A binder for this site on the sulfur relay protein DsrH from Rheinheimera faces two kinds of chemistry at once: a hydrophobic patch of tryptophan, valine and cysteine, and a neighbouring surface where aspartates and arginines lie side by side.

Target sequence: MILYQCTGQSTAASPRLLSLITPHDALLFRQDGVYQLLTDQQWPTSKLFALQQDINDRQLPCPPKVQLLSDAEWVELCQKAQQVLLC

Starting minibinder, 91 residues: SSFERFSRYFWRALIEEIIDSAFAVAPASSGSVKGKREVRIKYRENLDIETIDEVLEELKDYVSPSAYRRVRRRMYSLIEAFKEVMRRRSQ

A model of the two together, with the target as the first chain:
Amino acid sequence: MILYQCTGQSTAASPRLLSLITPHDALLFRQDGVYQLLTDQQWPTSKLFALQQDINDRQLPCPPKVQLLSDAEWVELCQKAQQVLLC
Amino acid sequence: SSFERFSRYFWRALIEEIIDSAFAVAPASSGSVKGKREVRIKYRENLDIETIDEVLEELKDYVSPSAYRRVRRRMYSLIEAFKEVMRRRSQ
């Protein structure tokens, strides 16, 4: 499993990058990246995460079909990943 | 070396997350956006565990005391979570 961390509002959506992501990989949205979860974008994996604190800080509604992570769960997810990449 | 690279990567991500959180809870303003950029530029090359206290002291100049206390608490919580993960891997 590769964990892709997305912190910008538009960087993860490129078709080329999305073609590299497998259904076994995970997407984690942090900082302003959480806004991407409010778009109509289809994702290549169902393993979608966002940091609870980043959602709370922006006063956003809970995104559909996304697991919100505590900070401790974020550390655990990063440690379990074979590789962590920015997107 | 992959574990060492993960540790360095995670510390950078943690500090960047704390800086974002500090400015995200403040009211939006041009001063808030500028302050966030200035802190990120100042520490861009030296984001590691040894600079954490410097980052926290710098943040005091940009955010309210209540925002500062919240992000300081979050920083220590993340550090403790990281130490627990490291402790389990070393057994």

All structures and outcomes here are computed predictions, and none comes from an experiment.

The binder meets the target mainly through its first and fourth helices. Each variant is built on, and compared with, the best design so far, called the incumbent. Swaps always refer to binder residues.

The first variant combines Val25Arg, at a loop residue that grazes target Asp57, with Arg40Glu, which removes a hydrogen bond from helix 2 to target Gln31. The modelled interface deteriorates, and the binder has no reliable placement. A new acid near an aspartate-rich surface may be unwelcome, but the two swaps cannot be separated.

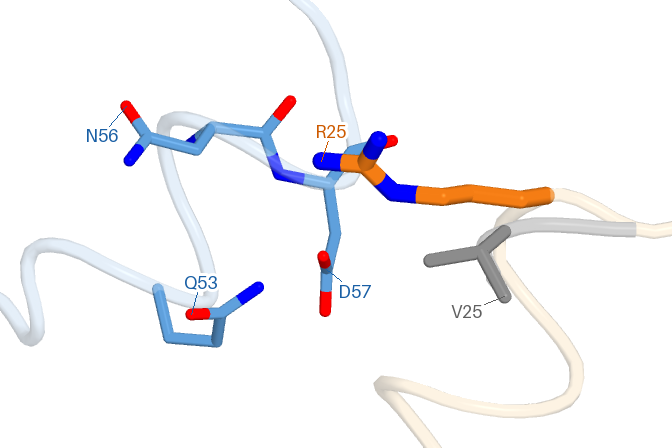
Val25Arg is overlaid on the incumbent's pose, with the old side chain gray, the new one orange, and target Gln53, Asn56 and Asp57 blue. Dashes in these pictures mark polar contacts in a single prediction; the text counts only contacts that most of the models share.

Ala81Phe and Arg88Glu both alter helix 4, where the alanine rests against target Ala72 and Val75 and the arginine pairs with target Glu76. The modelled interface deteriorates sharply, leaving the docking uncertain. The ring may be too bulky for this spot, and the glutamate would turn an attraction into a repulsion.

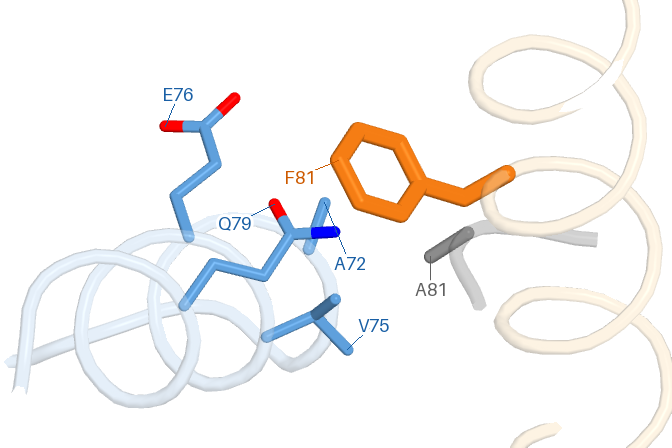
Ala81Phe is shown with target Ala72, Val75, Glu76 and Gln79.

Asp20Thr replaces a helix 1 acid that touches target Gln31 and forms a salt bridge with target Arg58, while lying near target Asp32 and Asp54. A large deterioration of the modelled interface follows, with no dependable pose. The bridge seems to be worth more than the nearby like charges cost.

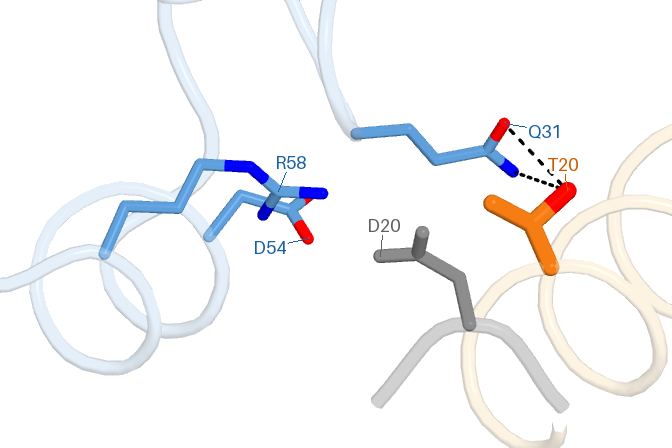
Asp20Thr appears beside target Gln31, Asp54 and Arg58.

Ala13Met in helix 1 and Leu78Glu in helix 4 change two residues lying against target Trp74, with the leucine also meeting target Asp71. The modelled interface deteriorates severely and the binder's position becomes unclear. Methionine could crowd the tryptophan, while glutamate would bring charge to a packed site beside an acid.

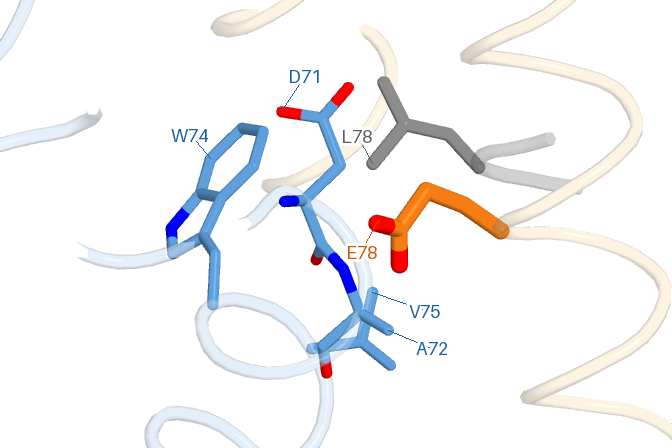
Leu78Glu is overlaid on the incumbent's pose near target Asp71, Ala72, Trp74 and Val75.

Ser2His in helix 1 and Met75Ala in helix 4 replace residues that have no consistent contact with the target. The modelled interface improves, and both swaps are carried forward. His2 brushes target Gln79, Ala75 stays out of contact, and binder Arg70 gains a salt bridge to target Asp57. A small adjustment of helix 4 is possible, but these contacts do little to explain the gain.

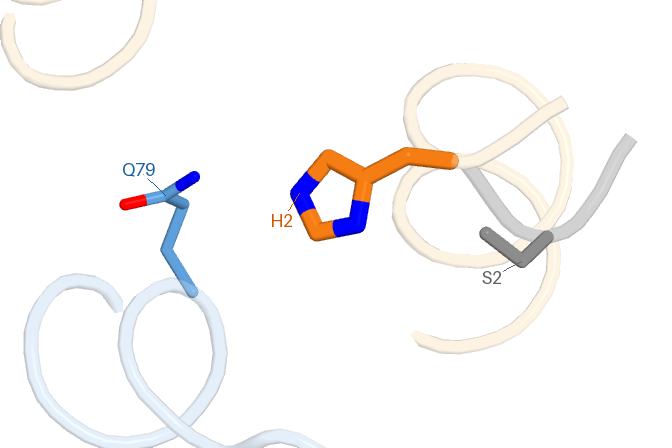
Ser2His is shown with target Gln79.

Tyr9Phe removes the hydroxyl from a helix 1 residue that hydrogen bonds to target Gln5 and leans on target Cys78 and Val84. The modelled interface is essentially unchanged, so the incumbent keeps its tyrosine. Phenylalanine still touches target Gln5 and Val84, suggesting that the hydrogen bond adds little.

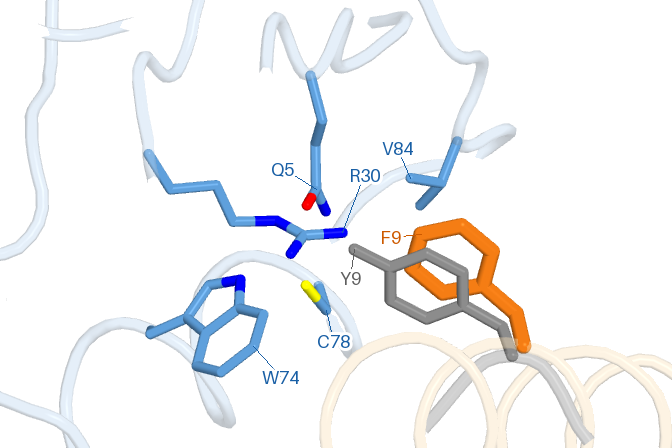
Tyr9Phe appears among target Gln5, Arg30, Trp74, Cys78 and Val84.

Arg74Leu changes a helix 4 residue that lies against target Gln53 and forms salt bridges with target Asp54 and Asp71. The modelled interface deteriorates greatly, and no trustworthy pose emerges. Leucine cannot pair with either acid, which probably accounts for the loss.

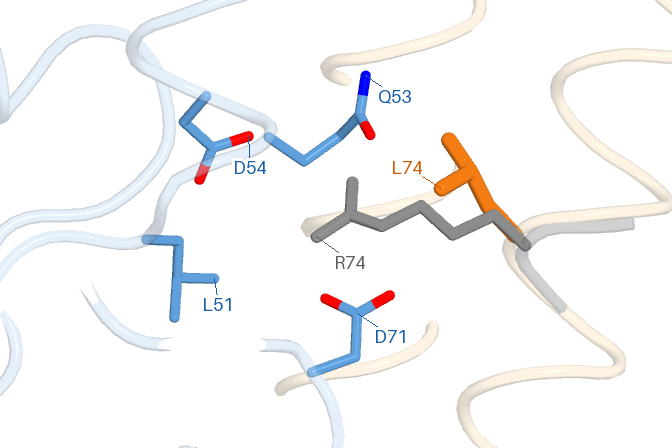
Arg74Leu is overlaid on the incumbent's pose beside target Leu51, Gln53, Asp54 and Asp71.

Arg74Ala trims the same bridging arginine to a methyl group. Again the modelled interface deteriorates sharply, with the docking unresolved. Since a small side chain fares like a larger one, the missing charge and reach are a likelier cause than crowding by leucine.

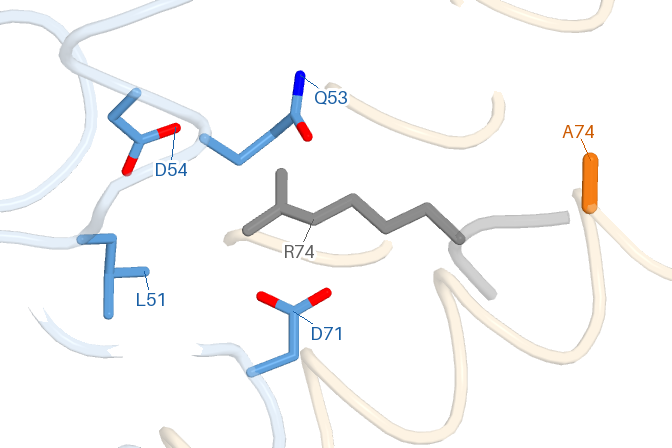
Arg74Ala is overlaid on the incumbent's pose with target Leu51, Gln53, Asp54 and Asp71.

Phe10Thr removes a helix 1 ring that touches target Val75, while Arg74Glu reverses the charge facing target Asp54 and Asp71. The deterioration of the modelled interface is large, and the binder cannot be placed reliably. Losing the arginine could suffice, so the cost of threonine remains unknown.

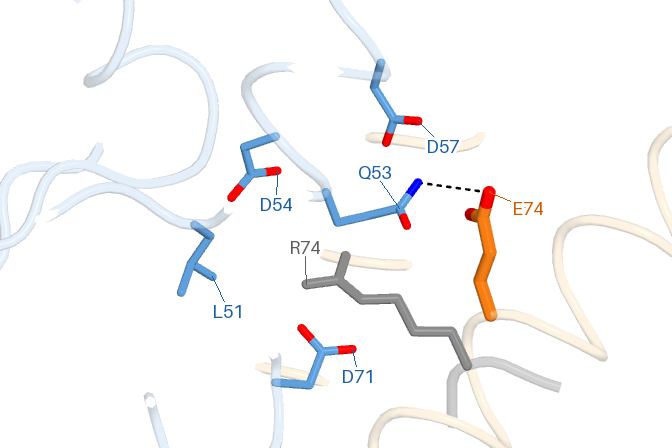
Arg74Glu is shown with target Leu51, Gln53, Asp54, Asp57 and Asp71.

Asp20Arg reverses the charge paired with target Arg58, and Ala81Val enlarges the residue against target Ala72 and Val75. The modelled interface deteriorates steeply, without a settled pose. Repulsion between arginines and crowding by the branched valine are both plausible.

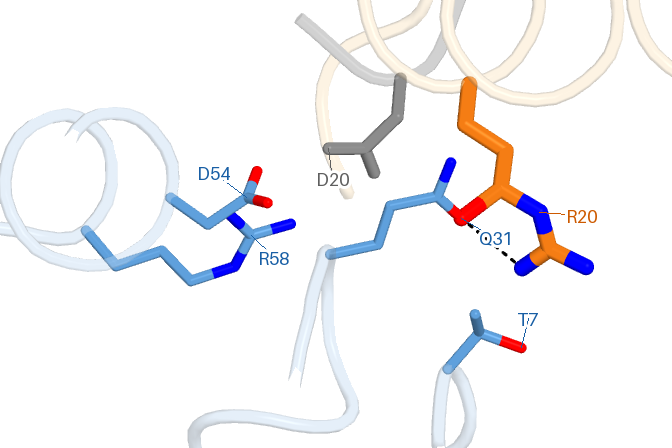
Asp20Arg appears with target Thr7, Gln31, Asp54 and Arg58.

Glu17Arg replaces a helix 1 glutamate that bridges to target Arg30 and touches target Trp74, but also sits near target Asp54. The modelled interface deteriorates severely. Arg17 hydrogen bonds to target Gln53 and pairs with target Asp54 and Asp71. Binder Arg74 loses those acids and takes over target Asp57 from binder Arg70. The new bridges apparently just displace existing ones, at the price of the link to target Arg30.

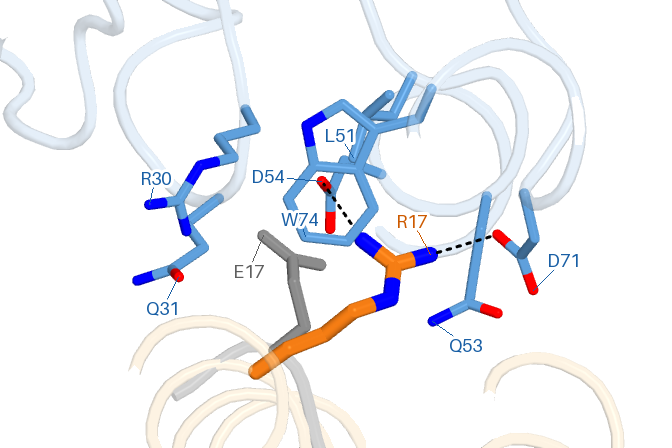
Glu17Arg is shown among target Arg30, Gln53, Asp54, Asp71 and Trp74.

Glu16Ile alters a helix 1 residue in only glancing contact with target Arg30 and Gln31. The modelled interface deteriorates by a wide margin. Isoleucine finds no lasting partner, and although binder Glu17 gains contact with target Gln31, binder Asp20 loses its bridge to target Arg58. Glu16 may help align this acidic stretch with the target's arginines.

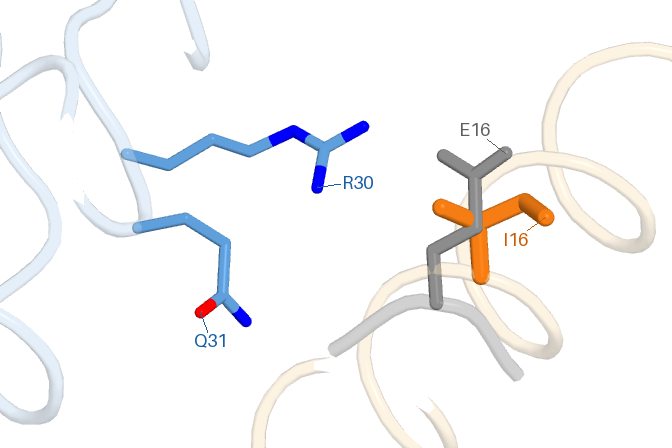
Glu16Ile appears beside target Arg30 and Gln31.

Glu17Arg returns with Arg74Asn, changing the partners of target Arg30 and of target Asp54 and Asp71 together. Here too the modelled interface deteriorates greatly. Arg17 takes both acids, Asn74 touches only target Gln53, and binder Ala81 loses target Val75. Competition between the binder's arginines therefore seems an incomplete explanation for Glu17Arg, as both variants also sacrifice the bridge to target Arg30.

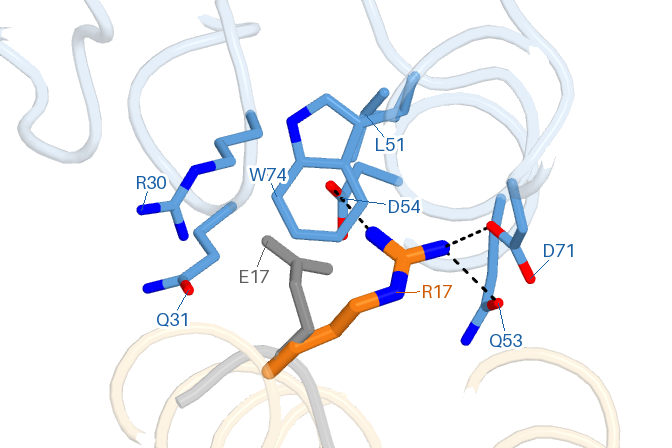
Glu17Arg in this double swap is shown with target Arg30, Gln53, Asp54, Asp71 and Trp74.

Asp20Arg, at the partner of target Arg58, is now combined with Val85Asn, at a helix 4 residue nestled among target Val75, Glu76 and Gln79. The modelled interface deteriorates sharply. Arg20 pairs with target Asp32 and Asn85 hydrogen bonds to target Gln79, but binder Ser21 loses its bond to target Asp57 and binder Arg74 its bridge to target Asp54. As with the other swaps at position 20, giving up target Arg58 is a likely cost.

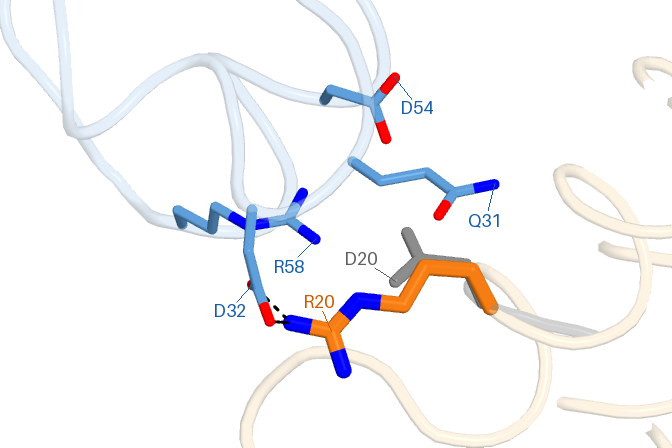
Asp20Arg appears among target Gln31, Asp32, Asp54 and Arg58.

Glu17Met removes the charge that pairs with target Arg30, and Phe82Leu shrinks a helix 4 residue that skims target Val75. The modelled interface deteriorates heavily, and no clear docking remains. This fits a need for an acid at position 17, though Phe82Leu may contribute.

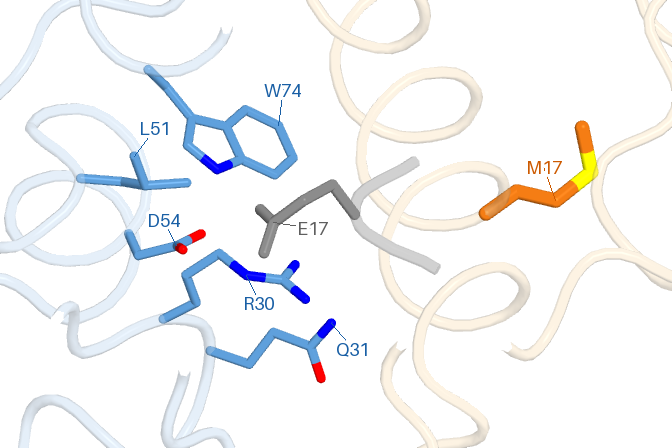
Glu17Met is overlaid on the incumbent's pose near target Arg30, Gln31, Leu51, Asp54 and Trp74.

Leu14Ala and Ala24Leu change helix 1 residues that make only light contact, the former with target Trp74 and the latter with target Asp57 and Arg58. The modelled interface improves, making this variant the incumbent. Ala14 still grazes the tryptophan, while Leu24 settles against both its neighbours. Binder Phe10 gains contact with target Trp74, binder Glu16 bridges to target Arg30, and binder Ser77 hydrogen bonds to target Asp71. The links from binder Ser21 to target Asp57 and from binder Arg74 to target Asp54 are lost. Redistributing bulk may seat the helices better, but neither swap can be credited alone.

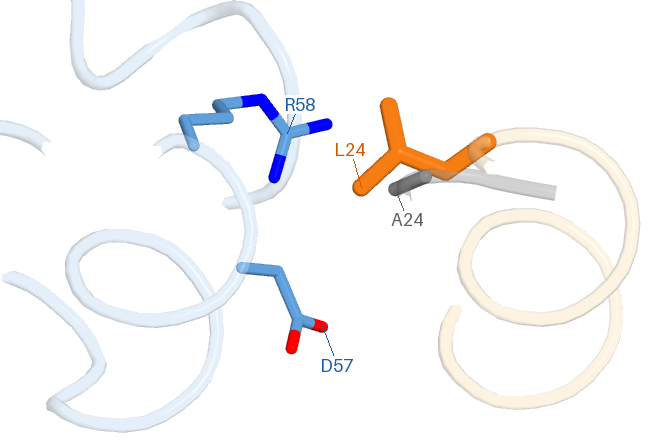
Ala24Leu is shown with target Asp57 and Arg58.

Tyr9Asn puts a small amide in place of the tyrosine that hydrogen bonds to target Gln5 and touches target Val84. The modelled interface improves, and the swap is kept. Asn9 makes no persistent contact, binder Val85 gains target Ala72, and binder Arg74 lies less closely against target Asp71 while keeping their salt bridge. Since removing only the hydroxyl made no difference, removing the ring may let the binder settle, though the contacts leave the cause unclear.

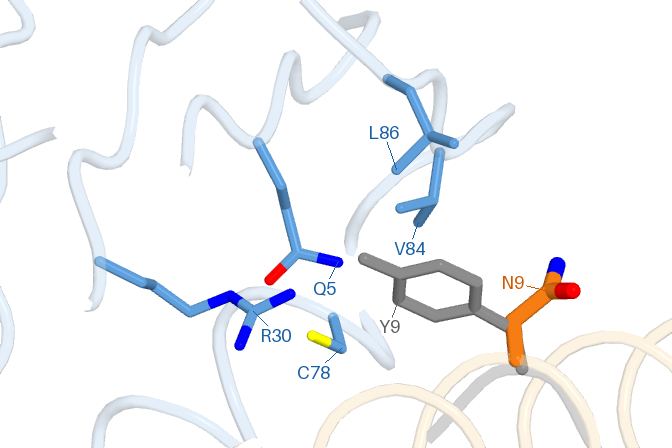
Tyr9Asn appears with target Gln5, Arg30, Cys78, Val84 and Leu86.

The best design overall carries Ser2His, Tyr9Asn, Leu14Ala, Ala24Leu and Met75Ala. Its modelled interface is greatly improved over the start and is predicted with confidence.

Final sequence: SHFERFSRNFWRAAIEEIIDSAFLVAPASSGSVKGKREVRIKYRENLDIETIDEVLEELKDYVSPSAYRRVRRRAYSLIEAFKEVMRRRSQ

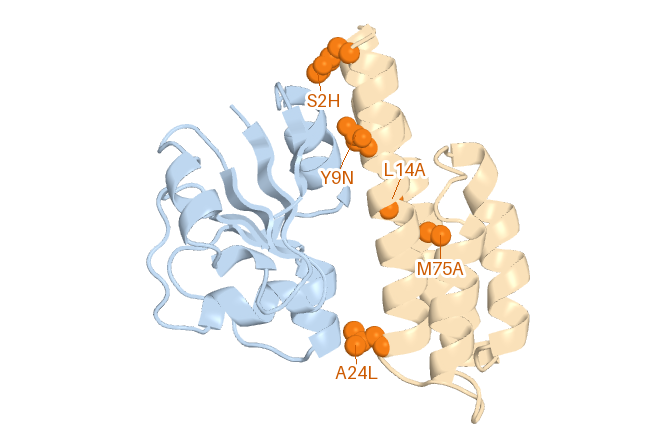
The final complex shows the target in pale blue and the binder in pale orange, with side chains that differ from the start as orange spheres.

The predictions favor a binder that matches this target's charges locally. Along helix 1, that means acids at positions 16 and 17 for target Arg30 and at 20 for target Arg58, even with target Asp54 close by. On helix 4, it means arginine at 74 for target Asp71, accompanied by a hydrogen bond from Ser77, and probably arginine at 88 for target Glu76.

Over the patch around target Trp74, Val75 and Cys78, the favored design keeps nonpolar binder residues: Phe6, Phe10, Leu78 and Val85, with small alanines at 13 and 81. That advice rests on contacts and paired swaps, so it is less certain. The predictions also favor leucine at binder position 24 together with alanine at 14, and asparagine over an aromatic ring at 9. They disfavor neutralizing or reversing the charges at 16, 17, 20 and 74, even when the replacement forms salt bridges of its own.